Designing a minibinder against a plant SUMO

The edge of a β-sheet poses a mixed chemical problem: its backbone offers hydrogen bonds, while the side chains around it can be oily, aromatic or charged. The site considered here combines such an edge with a neighboring helix, and sets phenylalanines among lysines and arginines. It belongs to the small ubiquitin-related modifier (SUMO) of flowering plants.

Target sequence: MSASGVTQQHEEDKKPNDQSAHINLKVKGQDGNEVFFRIKRSTQLKKLMNAYCDRQSVEMNSIAFLFDGRRLRGDQTPDELEMEDGDEIDAMLHQTGGARTLT

Starting minibinder, 90 residues: SMTPEELARYVAENARDEAYRQGLGPGFERRLIAFDPRRNAYRYIFFLPSGEVWILDVVAVFFPSDEEPGREELVLVFQLRYSEELSRLN

Backbone model:
């Protein structure tokens, strides 16, 4: 015990960290639609992906999520990717599977 | 776990913060105009000093924590849109 007991760091002083433990992210669709998420930095991004797809009424496997031009995996977290508050994720229709042309 | 009143207060605080993050403040007036308890979905209307009216939908999604087994985590989902119709009436 090297610190004063009354003003020392204790569990209650660390509870106000909830704001610093969370991150606000924007997901932008190809149509320009924007959906915003507040999640913990330790939360797997599959939670965000699932919530986005549910809101858009699309299948999870039909959307590619990109951050900094790289495809995200659902098992990654904001902390692992060093995301910052306000960062943007692009949501793109990942497949063009029924059509041979892009007209 | 959160009571309904605690959730509503948490959502209200975050809805206000989200409006500021999206550039609606300062000086807006906010009003909760709908709540769907089956989906934990909240609809807010924002009246800006400019006369613009914006609608913010917030959904609270609970799921088991991957980091802390046995506990729940909360994801808030926001979608903001300008309401041309309500802005004309305001």
């Amino acid at each position: 015990m090297s610190a004063s007991g009354v003003t020392q760091q204790h569990e209650e002083d660390k509870k106000p960290n909830d704001q610093s433990a969370h991150i606000n992210l924007k997901v932008k669709g190809q149509d320009g639609n924007e959906v915003f998420f507040r999640i913990k930095r330790s939360t797997q991004l599959k939670k965000l992906m699932n919530a986005y797809c549910d809101r858009q009424s699309v299948e999870m496997n039909s959307i590619a999520f990109l951050f900094d031009g790289r495809r995200l995996r659902g098992d990654q977290t904001p902390d692992e990717l060093e995301m910052e508050d306000g960062d943007e994720i692009d949501a793109m229709l990942h497949q063009t599977g029924g059509a041979r042309t892009l007209t | 776990s959160m009571t309904p009143e605690e959730l509503a207060r948490y959502v209200a605080e975050n809805a206000r913060d989200e409006a500021y993050r999206q550039g609606l403040g300062p000086g807006f007036e906010r009003r909760l105009i709908a709540f769907d308890p089956r989906r934990n979905a909240y609809r807010y209307i924002f009246f800006l000093p400019s006369g613009e009216v914006w609608i913010l939908d917030v959904v609270a999604v609970f799921f088991p924590s991957d980091e802390e087994p046995g506990r729940e985590e909360l994801v808030l989902v926001f979608q903001l849109r300008y309401s041309e119709e309500l802005s004309r009436l305001n």

All structures here are computed, and every statement about binding is a prediction from a modeled interface, not a measurement.

At the start, the binder's fourth strand pairs with the target, binder Leu76 and Phe78 making backbone hydrogen bonds to target Arg38 and Phe36. The binder's first helix reaches the same two residues, while its third strand meets target Lys47 and Arg55 on the helix. Every swap below changes a binder residue, and each design is built from, and compared with, the best design so far.

1. Arg21→Tyr and Val77→Tyr introduce two aromatic rings. Arg21, in the first helix, hydrogen-bonds to target Asn24, and Val77, in the fourth strand, rests on target Phe37. Predicted binding is greatly reduced, and the starting design stays. No reliable pose emerges, so neither the new contacts nor each swap's share of the loss can be established.

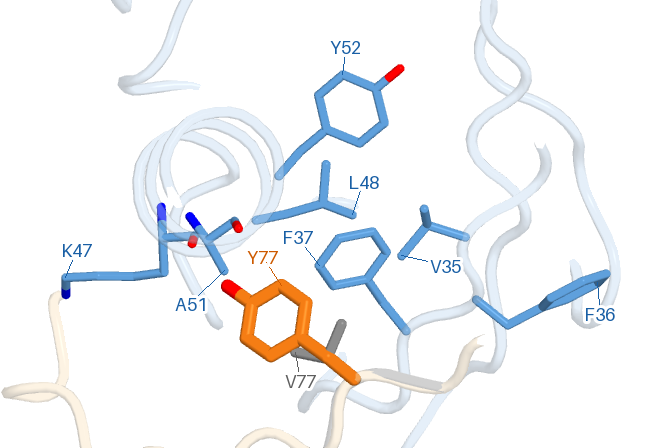
Val77→Tyr is overlaid on the earlier pose, with the old side chain gray, the new one orange and target residues, including Phe37, Ala51 and Tyr52, blue. In every panel, a dashed line is a polar contact in that particular model; a bond that most other predictions lack is treated as absent in the text.

2. Asp66→Tyr replaces a loop carboxylate that forms a salt bridge with target Lys47. The swap is computed to be unfavorable and is dropped. Tyrosine finds no stable partner. The bridge is gone, but the cost may instead come from placing a bulky ring in this polar loop.

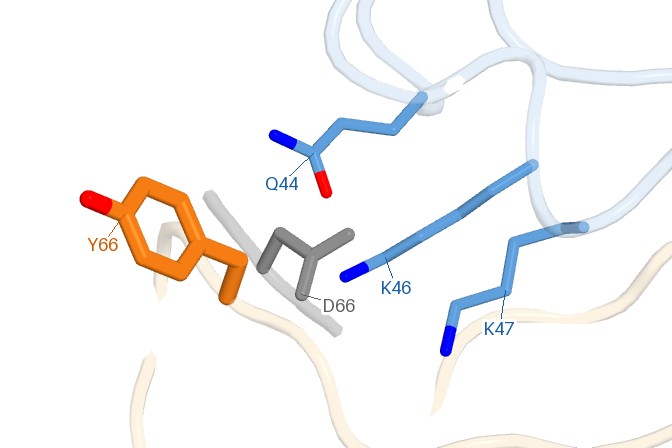
Asp66→Tyr is shown with target Gln44, Lys46 and Lys47.

3. Asp57→Asn neutralizes a third-strand residue that pairs with target Arg55. Predicted affinity decreases, so aspartate stays. Asparagine only grazes the arginine. Because the two side chains are nearly the same size, the missing negative charge is the likely cause.

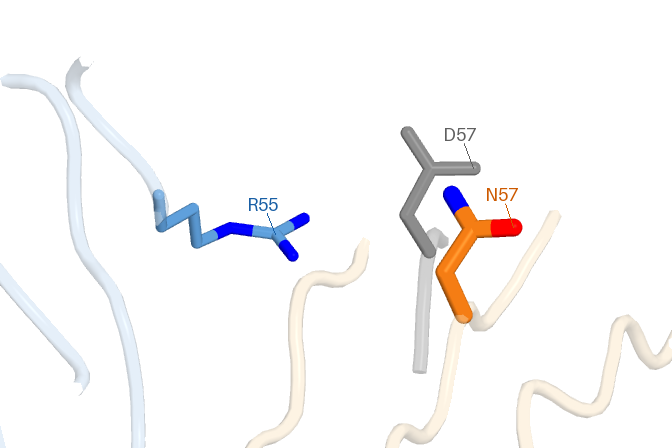
Asp57→Asn appears beside target Arg55.

4. Leu80→Pro, in the fourth strand, and Ser83→Asp, in a loop, alter residues with no steady hold on the target. Predicted binding is improved, and both swaps are carried forward. Pro80 lies against target Phe36; binder Met2 and Tyr10 also reach target Pro16, and Tyr10 meets target Asn17. Proline rings often stack well on aromatic faces, which may explain the gain, although its effect is not separated from that of the noncontacting Asp83.

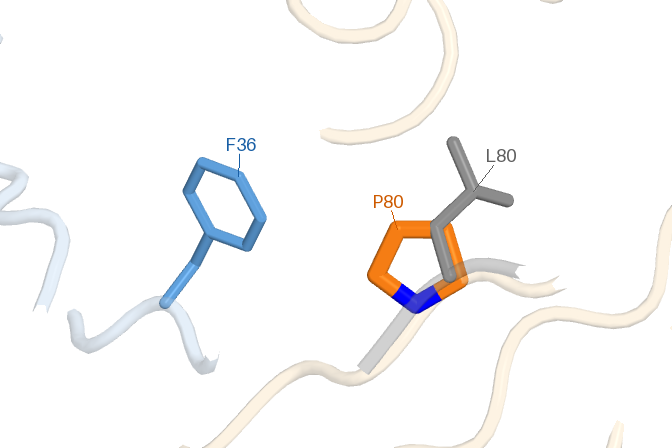
Leu80→Pro is shown with target Phe36.

5. Gln79→Glu charges a fourth-strand residue that touches target Val35 and hydrogen-bonds to target Arg55. Predicted affinity increases, making this the best design so far. Glutamate keeps the valine contact and forms a salt bridge with the arginine, while binder Glu67 gains one with target Lys40. The likely benefit is complementary charge with little change of shape, the converse of design 3.

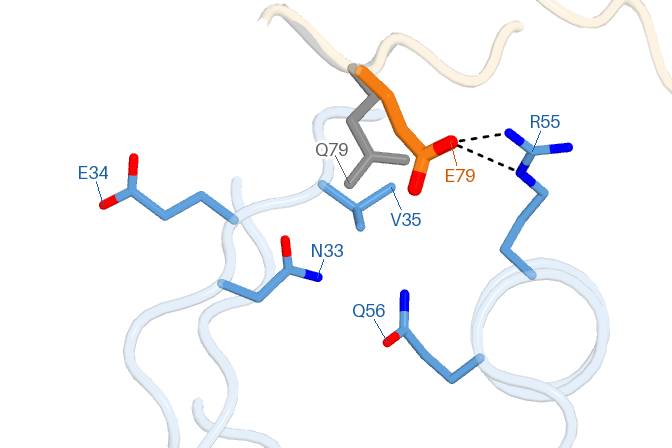
Gln79→Glu appears among target residues including Val35 and Arg55.

6. Phe63→Ile is combined with Val75→Asp. Phe63, in the third strand, lies on target Thr43 and Lys47, and Val75, in the fourth, on target Ile39. The pair is computed to be strongly unfavorable and is discarded. The binder no longer has a dependable pose. Forcing a carboxylate against a hydrophobic residue is a plausible cause, but losing the ring may also matter.

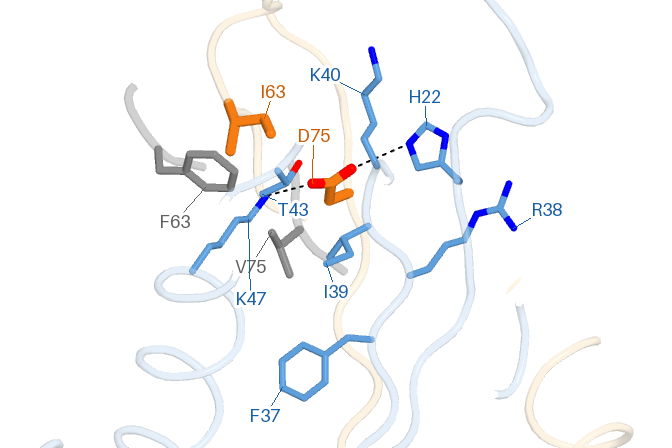
Val75→Asp and Phe63→Ile are shown with target Ile39, Thr43, Lys47 and their neighbors.

7. Glu18→His changes a first-helix residue that leans on target Phe36. Predicted binding is essentially unchanged, and Glu18 is retained. Histidine touches the same ring, suggesting that this contact does not require a negative charge.

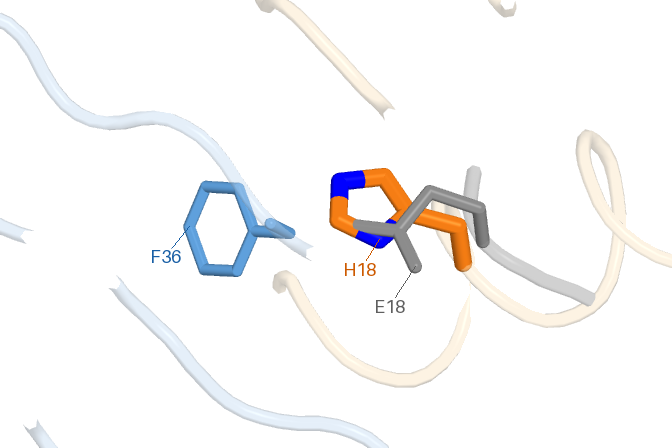
Glu18→His appears beside target Phe36.

8. Glu18→Asp, Phe63→Leu and Phe78→Leu shrink three side chains. Glu18 and Phe78 touch target Phe36, while Phe63 covers target Thr43 and Lys47. Predicted affinity decreases sharply, and none is kept. Leu78 preserves the backbone bond and ring contact, but Asp18 scarcely reaches that ring, Leu63 loses the threonine, and binder Glu73 loses its bridge to target Lys40. Thinner packing at several places probably adds up, despite a new backbone hydrogen bond from binder Pro64 to target Lys47.

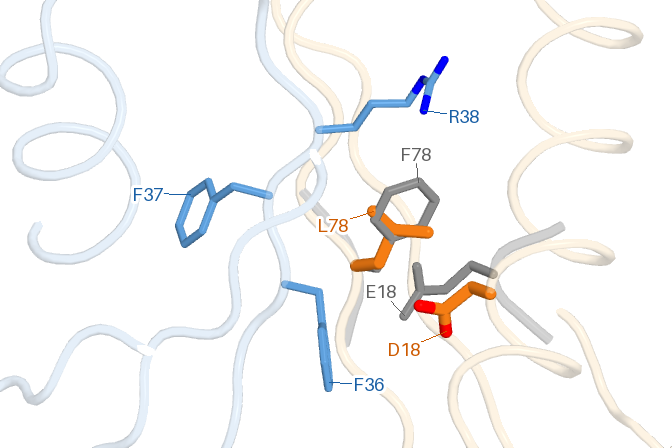
Phe78→Leu and Glu18→Asp are shown with target Phe36, Phe37 and Arg38.

9. Glu18→Val and Val77→Phe alter residues lying on target Phe36 and Phe37, respectively. Predicted binding is much reduced, so both are set aside. Val18 keeps its contact, and Phe77 spreads across target Val35, Phe37 and Arg55. New salt bridges appear, but binder Arg21 loses its hydrogen bond to target Asn24, and binder Phe63 leaves target Thr43. The larger ring may win local contacts at the expense of the overall fit.

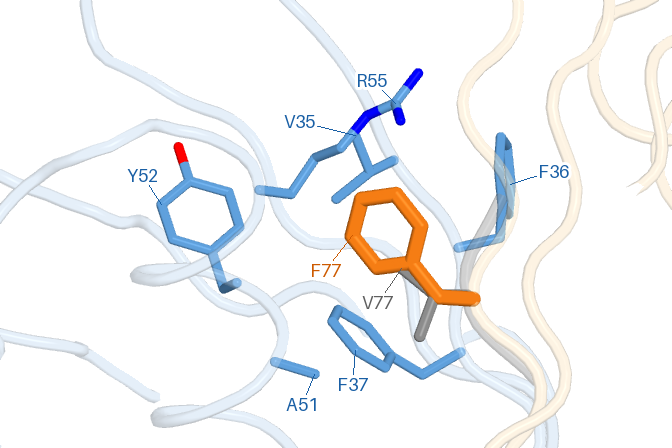
Val77→Phe is shown near target Val35, Phe37 and Arg55, with the old binder overlaid on the new pose.

10. Asn14→His and Gln22→Lys, in the first helix, accompany Asp66→Ser. Asn14 hydrogen-bonds to target Arg38, Gln22 lies on target Phe36, and Asp66 here only brushes target Gln44. The set is computed to be highly unfavorable and is rejected. His14 touches the arginine without a hydrogen bond, Lys22 trades the ring for a salt bridge with target Glu34, and Ser66 has no steady partner. The lost helix contacts may outweigh the gains, which include a hydrogen bond from binder Tyr10 to target Arg38.

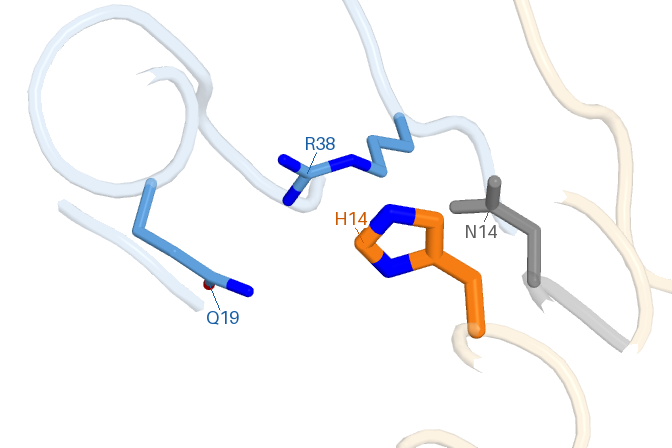
Asn14→His appears with target Gln19 and Arg38.

11. Leu24→Phe, Arg39→Glu and Pro49→Val change loop residues that lack stable target contacts. Predicted affinity increases, and all three enter the best design so far. Only Glu39 approaches the target, just brushing its Arg55, and the bridge from binder Glu67 to target Lys40 disappears. Reversing a positive charge near an arginine could help at a distance, but no swap can be credited individually.

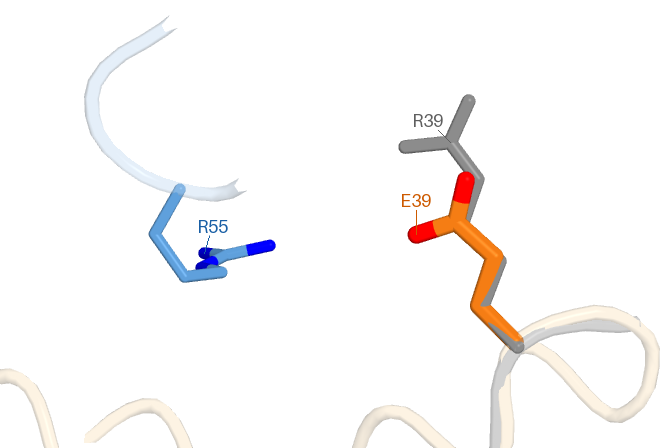
Arg39→Glu is shown with target Arg55.

12. Gln22→Leu and Leu76→Val replace side chains resting on target Phe36 and Arg38, respectively. Predicted binding is about the same, and neither is adopted. In a shifted pose, Leu22 still meets the ring, while Val76 keeps the backbone bond but gives up side-chain packing. Binder Asn14 loses its hydrogen bond. New packing by binder Glu18 on target Phe36 and binder Phe78 on target Phe37 may compensate.

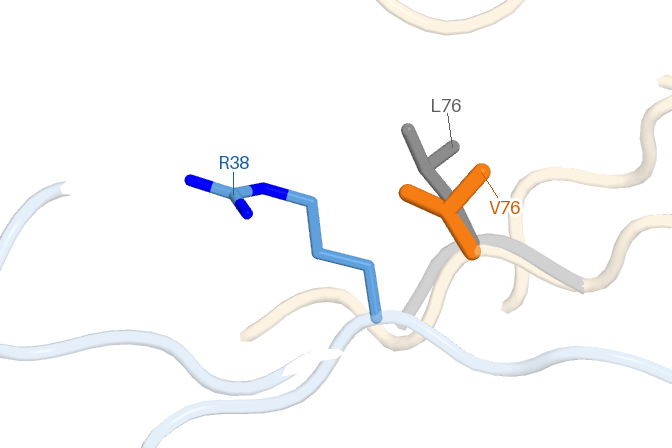
Leu76→Val appears beside target Arg38, with the old binder overlaid on the new pose.

13. Tyr10→Gln removes a first-helix ring that now skims target His22 and Arg38, and Val75→Met lengthens the residue on target Ile39. Predicted affinity holds roughly level, so the swaps are not kept. Gln10 makes no lasting contact, whereas Met75 reaches target Phe37, Ile39, Lys47 and Leu48. This patch appears to accommodate a flexible hydrophobic chain, though the added contacts bring the pair no net gain.

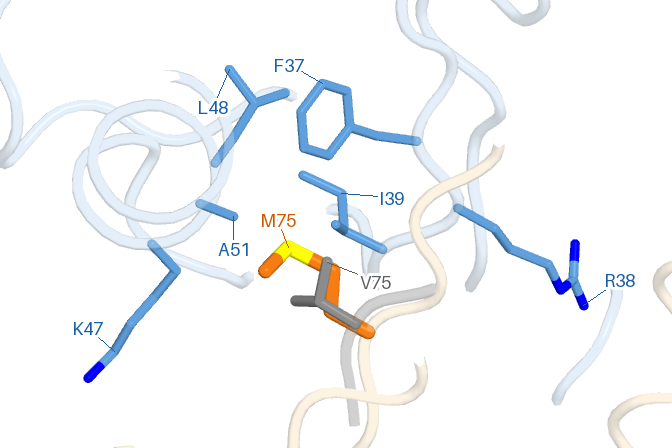
Val75→Met is shown among target residues including Phe37, Ile39, Lys47 and Leu48.

14. Glu13→Val changes a noncontacting first-helix residue, and Leu76→Phe enlarges the side chain on target Arg38. The pair is computed to be about neutral and is left behind. Val13 stays off the target, and Phe76 reproduces leucine's packing and backbone bond. Together with design 12, this suggests that position 76 contributes mainly through its backbone.

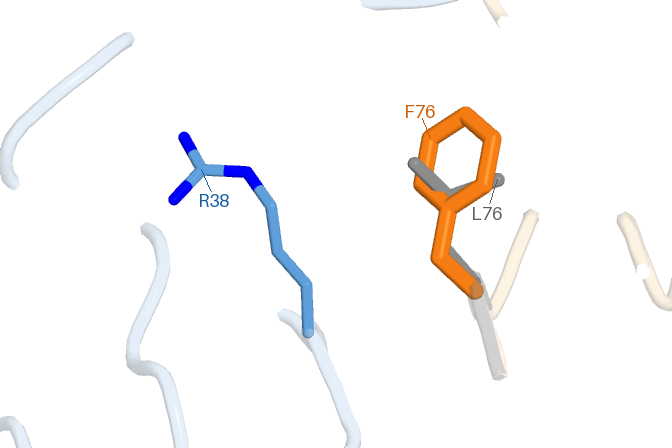
Leu76→Phe appears beside target Arg38.

15. Gln22→Gly, Asp66→Glu and Glu67→His are made together. Gln22 touches target Phe36, Asp66 again pairs with target Lys47, and its loop neighbor Glu67 grazes target Ser42. Predicted binding is severely reduced, and all three are dropped. The pose shifts, with Glu66 bridging target Lys46 and Lys47, His67 still marginal and Gly22 off the ring. Glycine both removes packing and tends to weaken helices, so it is a reasonable but unproven suspect.

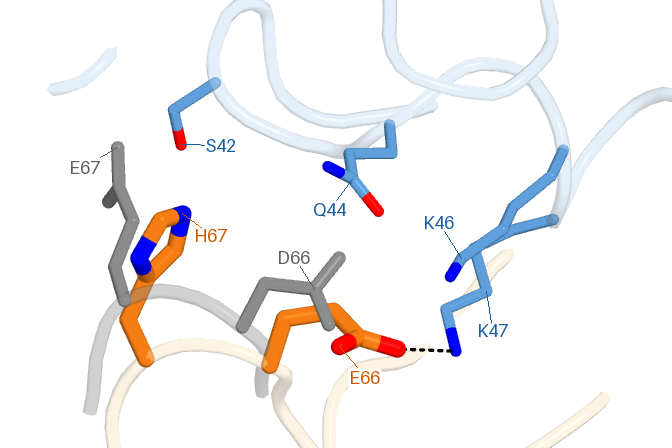
Asp66→Glu and Glu67→His are shown with target Ser42, Gln44, Lys46 and Lys47.

16. Glu67→Arg reverses a charge near target Ser42, and Phe78→Ile replaces the ring on target Phe36. Predicted affinity decreases, and the earlier residues stay. Arg67 remains peripheral, and Ile78 keeps both packing and backbone bond, so the contacts do not explain the loss. Weaker aromatic packing or repulsion from this basic surface could contribute.

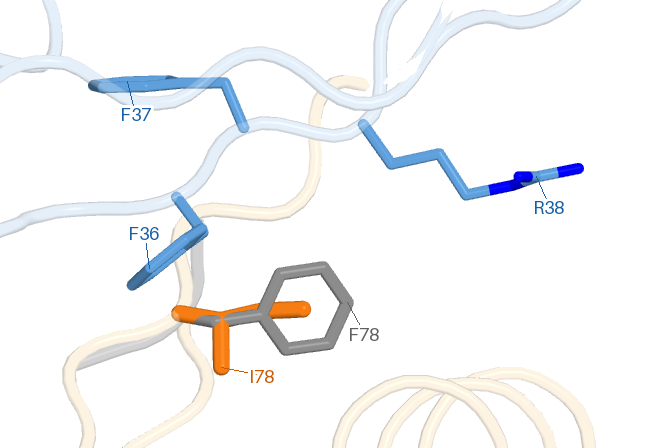
Phe78→Ile appears with target Phe36, Phe37 and Arg38.

17. Glu18→Ser and Pro80→Glu both lie near target Phe36, which Glu18 now touches lightly and Pro80 more fully. The combination is computed to be very unfavorable and is discarded. Ser18 loses contact, Glu80 hardly reaches the ring, and binder Gln22 also leaves it. Uncovering this aromatic side chain is the likely cost.

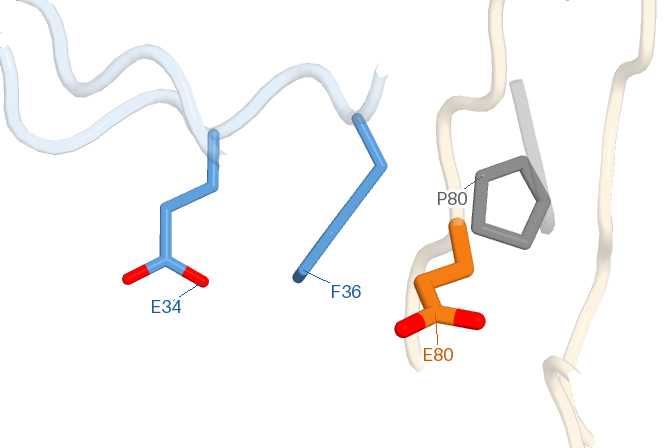
Pro80→Glu is shown with target Glu34 and Phe36.

18. Asp66→Ser, now alone, replaces the partner of target Lys47. Predicted binding is effectively unchanged, and Asp66 remains. Serine makes no stable contact, so the salt bridge appears dispensable here. This points toward tyrosine itself in design 2 and the helix swaps in design 10, although those had different backgrounds.

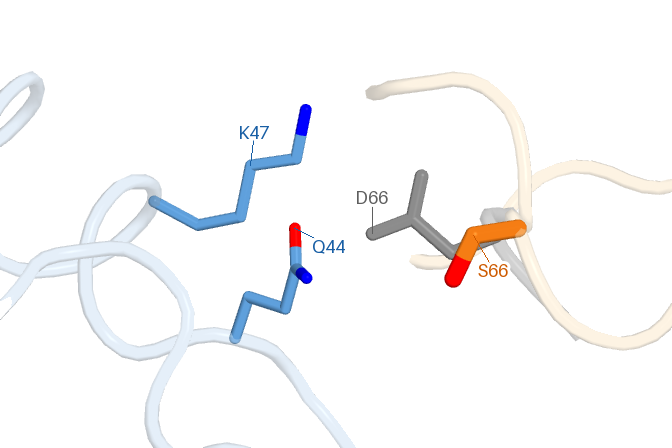
Asp66→Ser appears with target Gln44 and Lys47.

19. Tyr10→Glu puts an acid in place of the ring skimming target His22 and Arg38. Predicted affinity stays about the same, and the swap is not adopted. Glu10 finds no steady partner, while the backbone of binder Pro64 gains a hydrogen bond to target Lys47. Position 10 seems to contribute little.

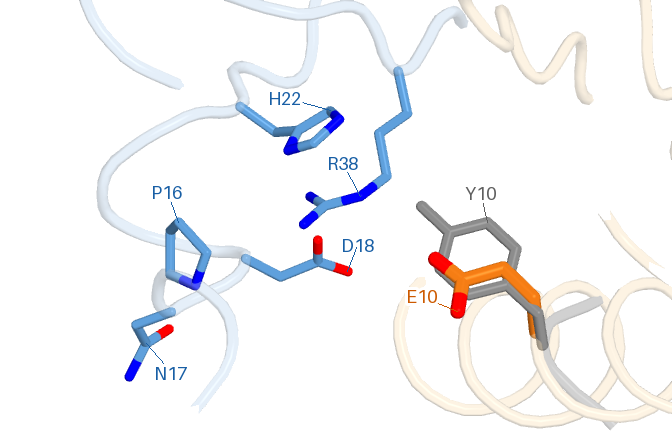
Tyr10→Glu is shown with target residues including Pro16, His22 and Arg38.

The best design overall is design 11, carrying Leu24→Phe, Arg39→Glu, Pro49→Val, Gln79→Glu, Leu80→Pro and Ser83→Asp. Its interface is confidently modeled, and its predicted binding is greatly improved over the start.

Final sequence: SMTPEELARYVAENARDEAYRQGFGPGFERRLIAFDPRENAYRYIFFLVSGEVWILDVVAVFFPSDEEPGREELVLVFEPRYDEELSRLN

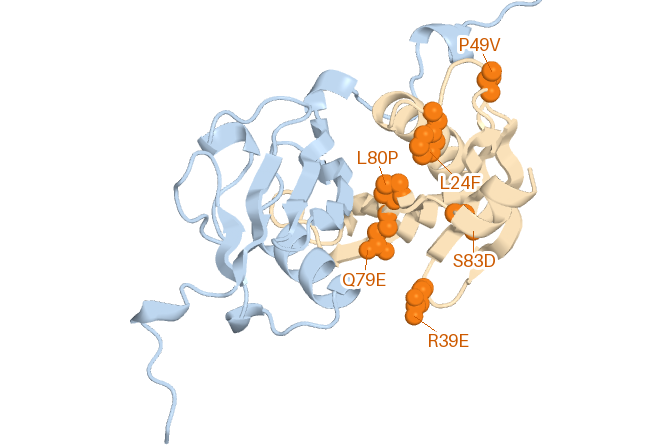
The final complex has the target in pale blue, the binder in pale orange and the changed side chains as orange spheres.

The predictions favor a binder that pairs its backbone at positions 76 and 78 with target Arg38 and Phe36, and surrounds the latter's ring with binder Phe78, Pro80 and a side chain such as glutamine or leucine at 22. They favor negative charge near target Arg55, most clearly at binder positions 57 and 79 and possibly at 39. The best design also keeps binder Val75 and Val77 on target Ile39 and Phe37, binder Phe63 across target Thr43 and Lys47, and hydrogen bonds from binder Asn14 and Arg21 to target Arg38 and Asn24.

On the binder, positions 10, 13 and 76 appear tolerant, whereas asparagine at 57 and tyrosine at 66 each reduce predicted binding. Combined swaps argue, less certainly, against charge at 75, aromatic bulk at 77, smaller residues at 63 and 78, and changes that uncover target Phe36.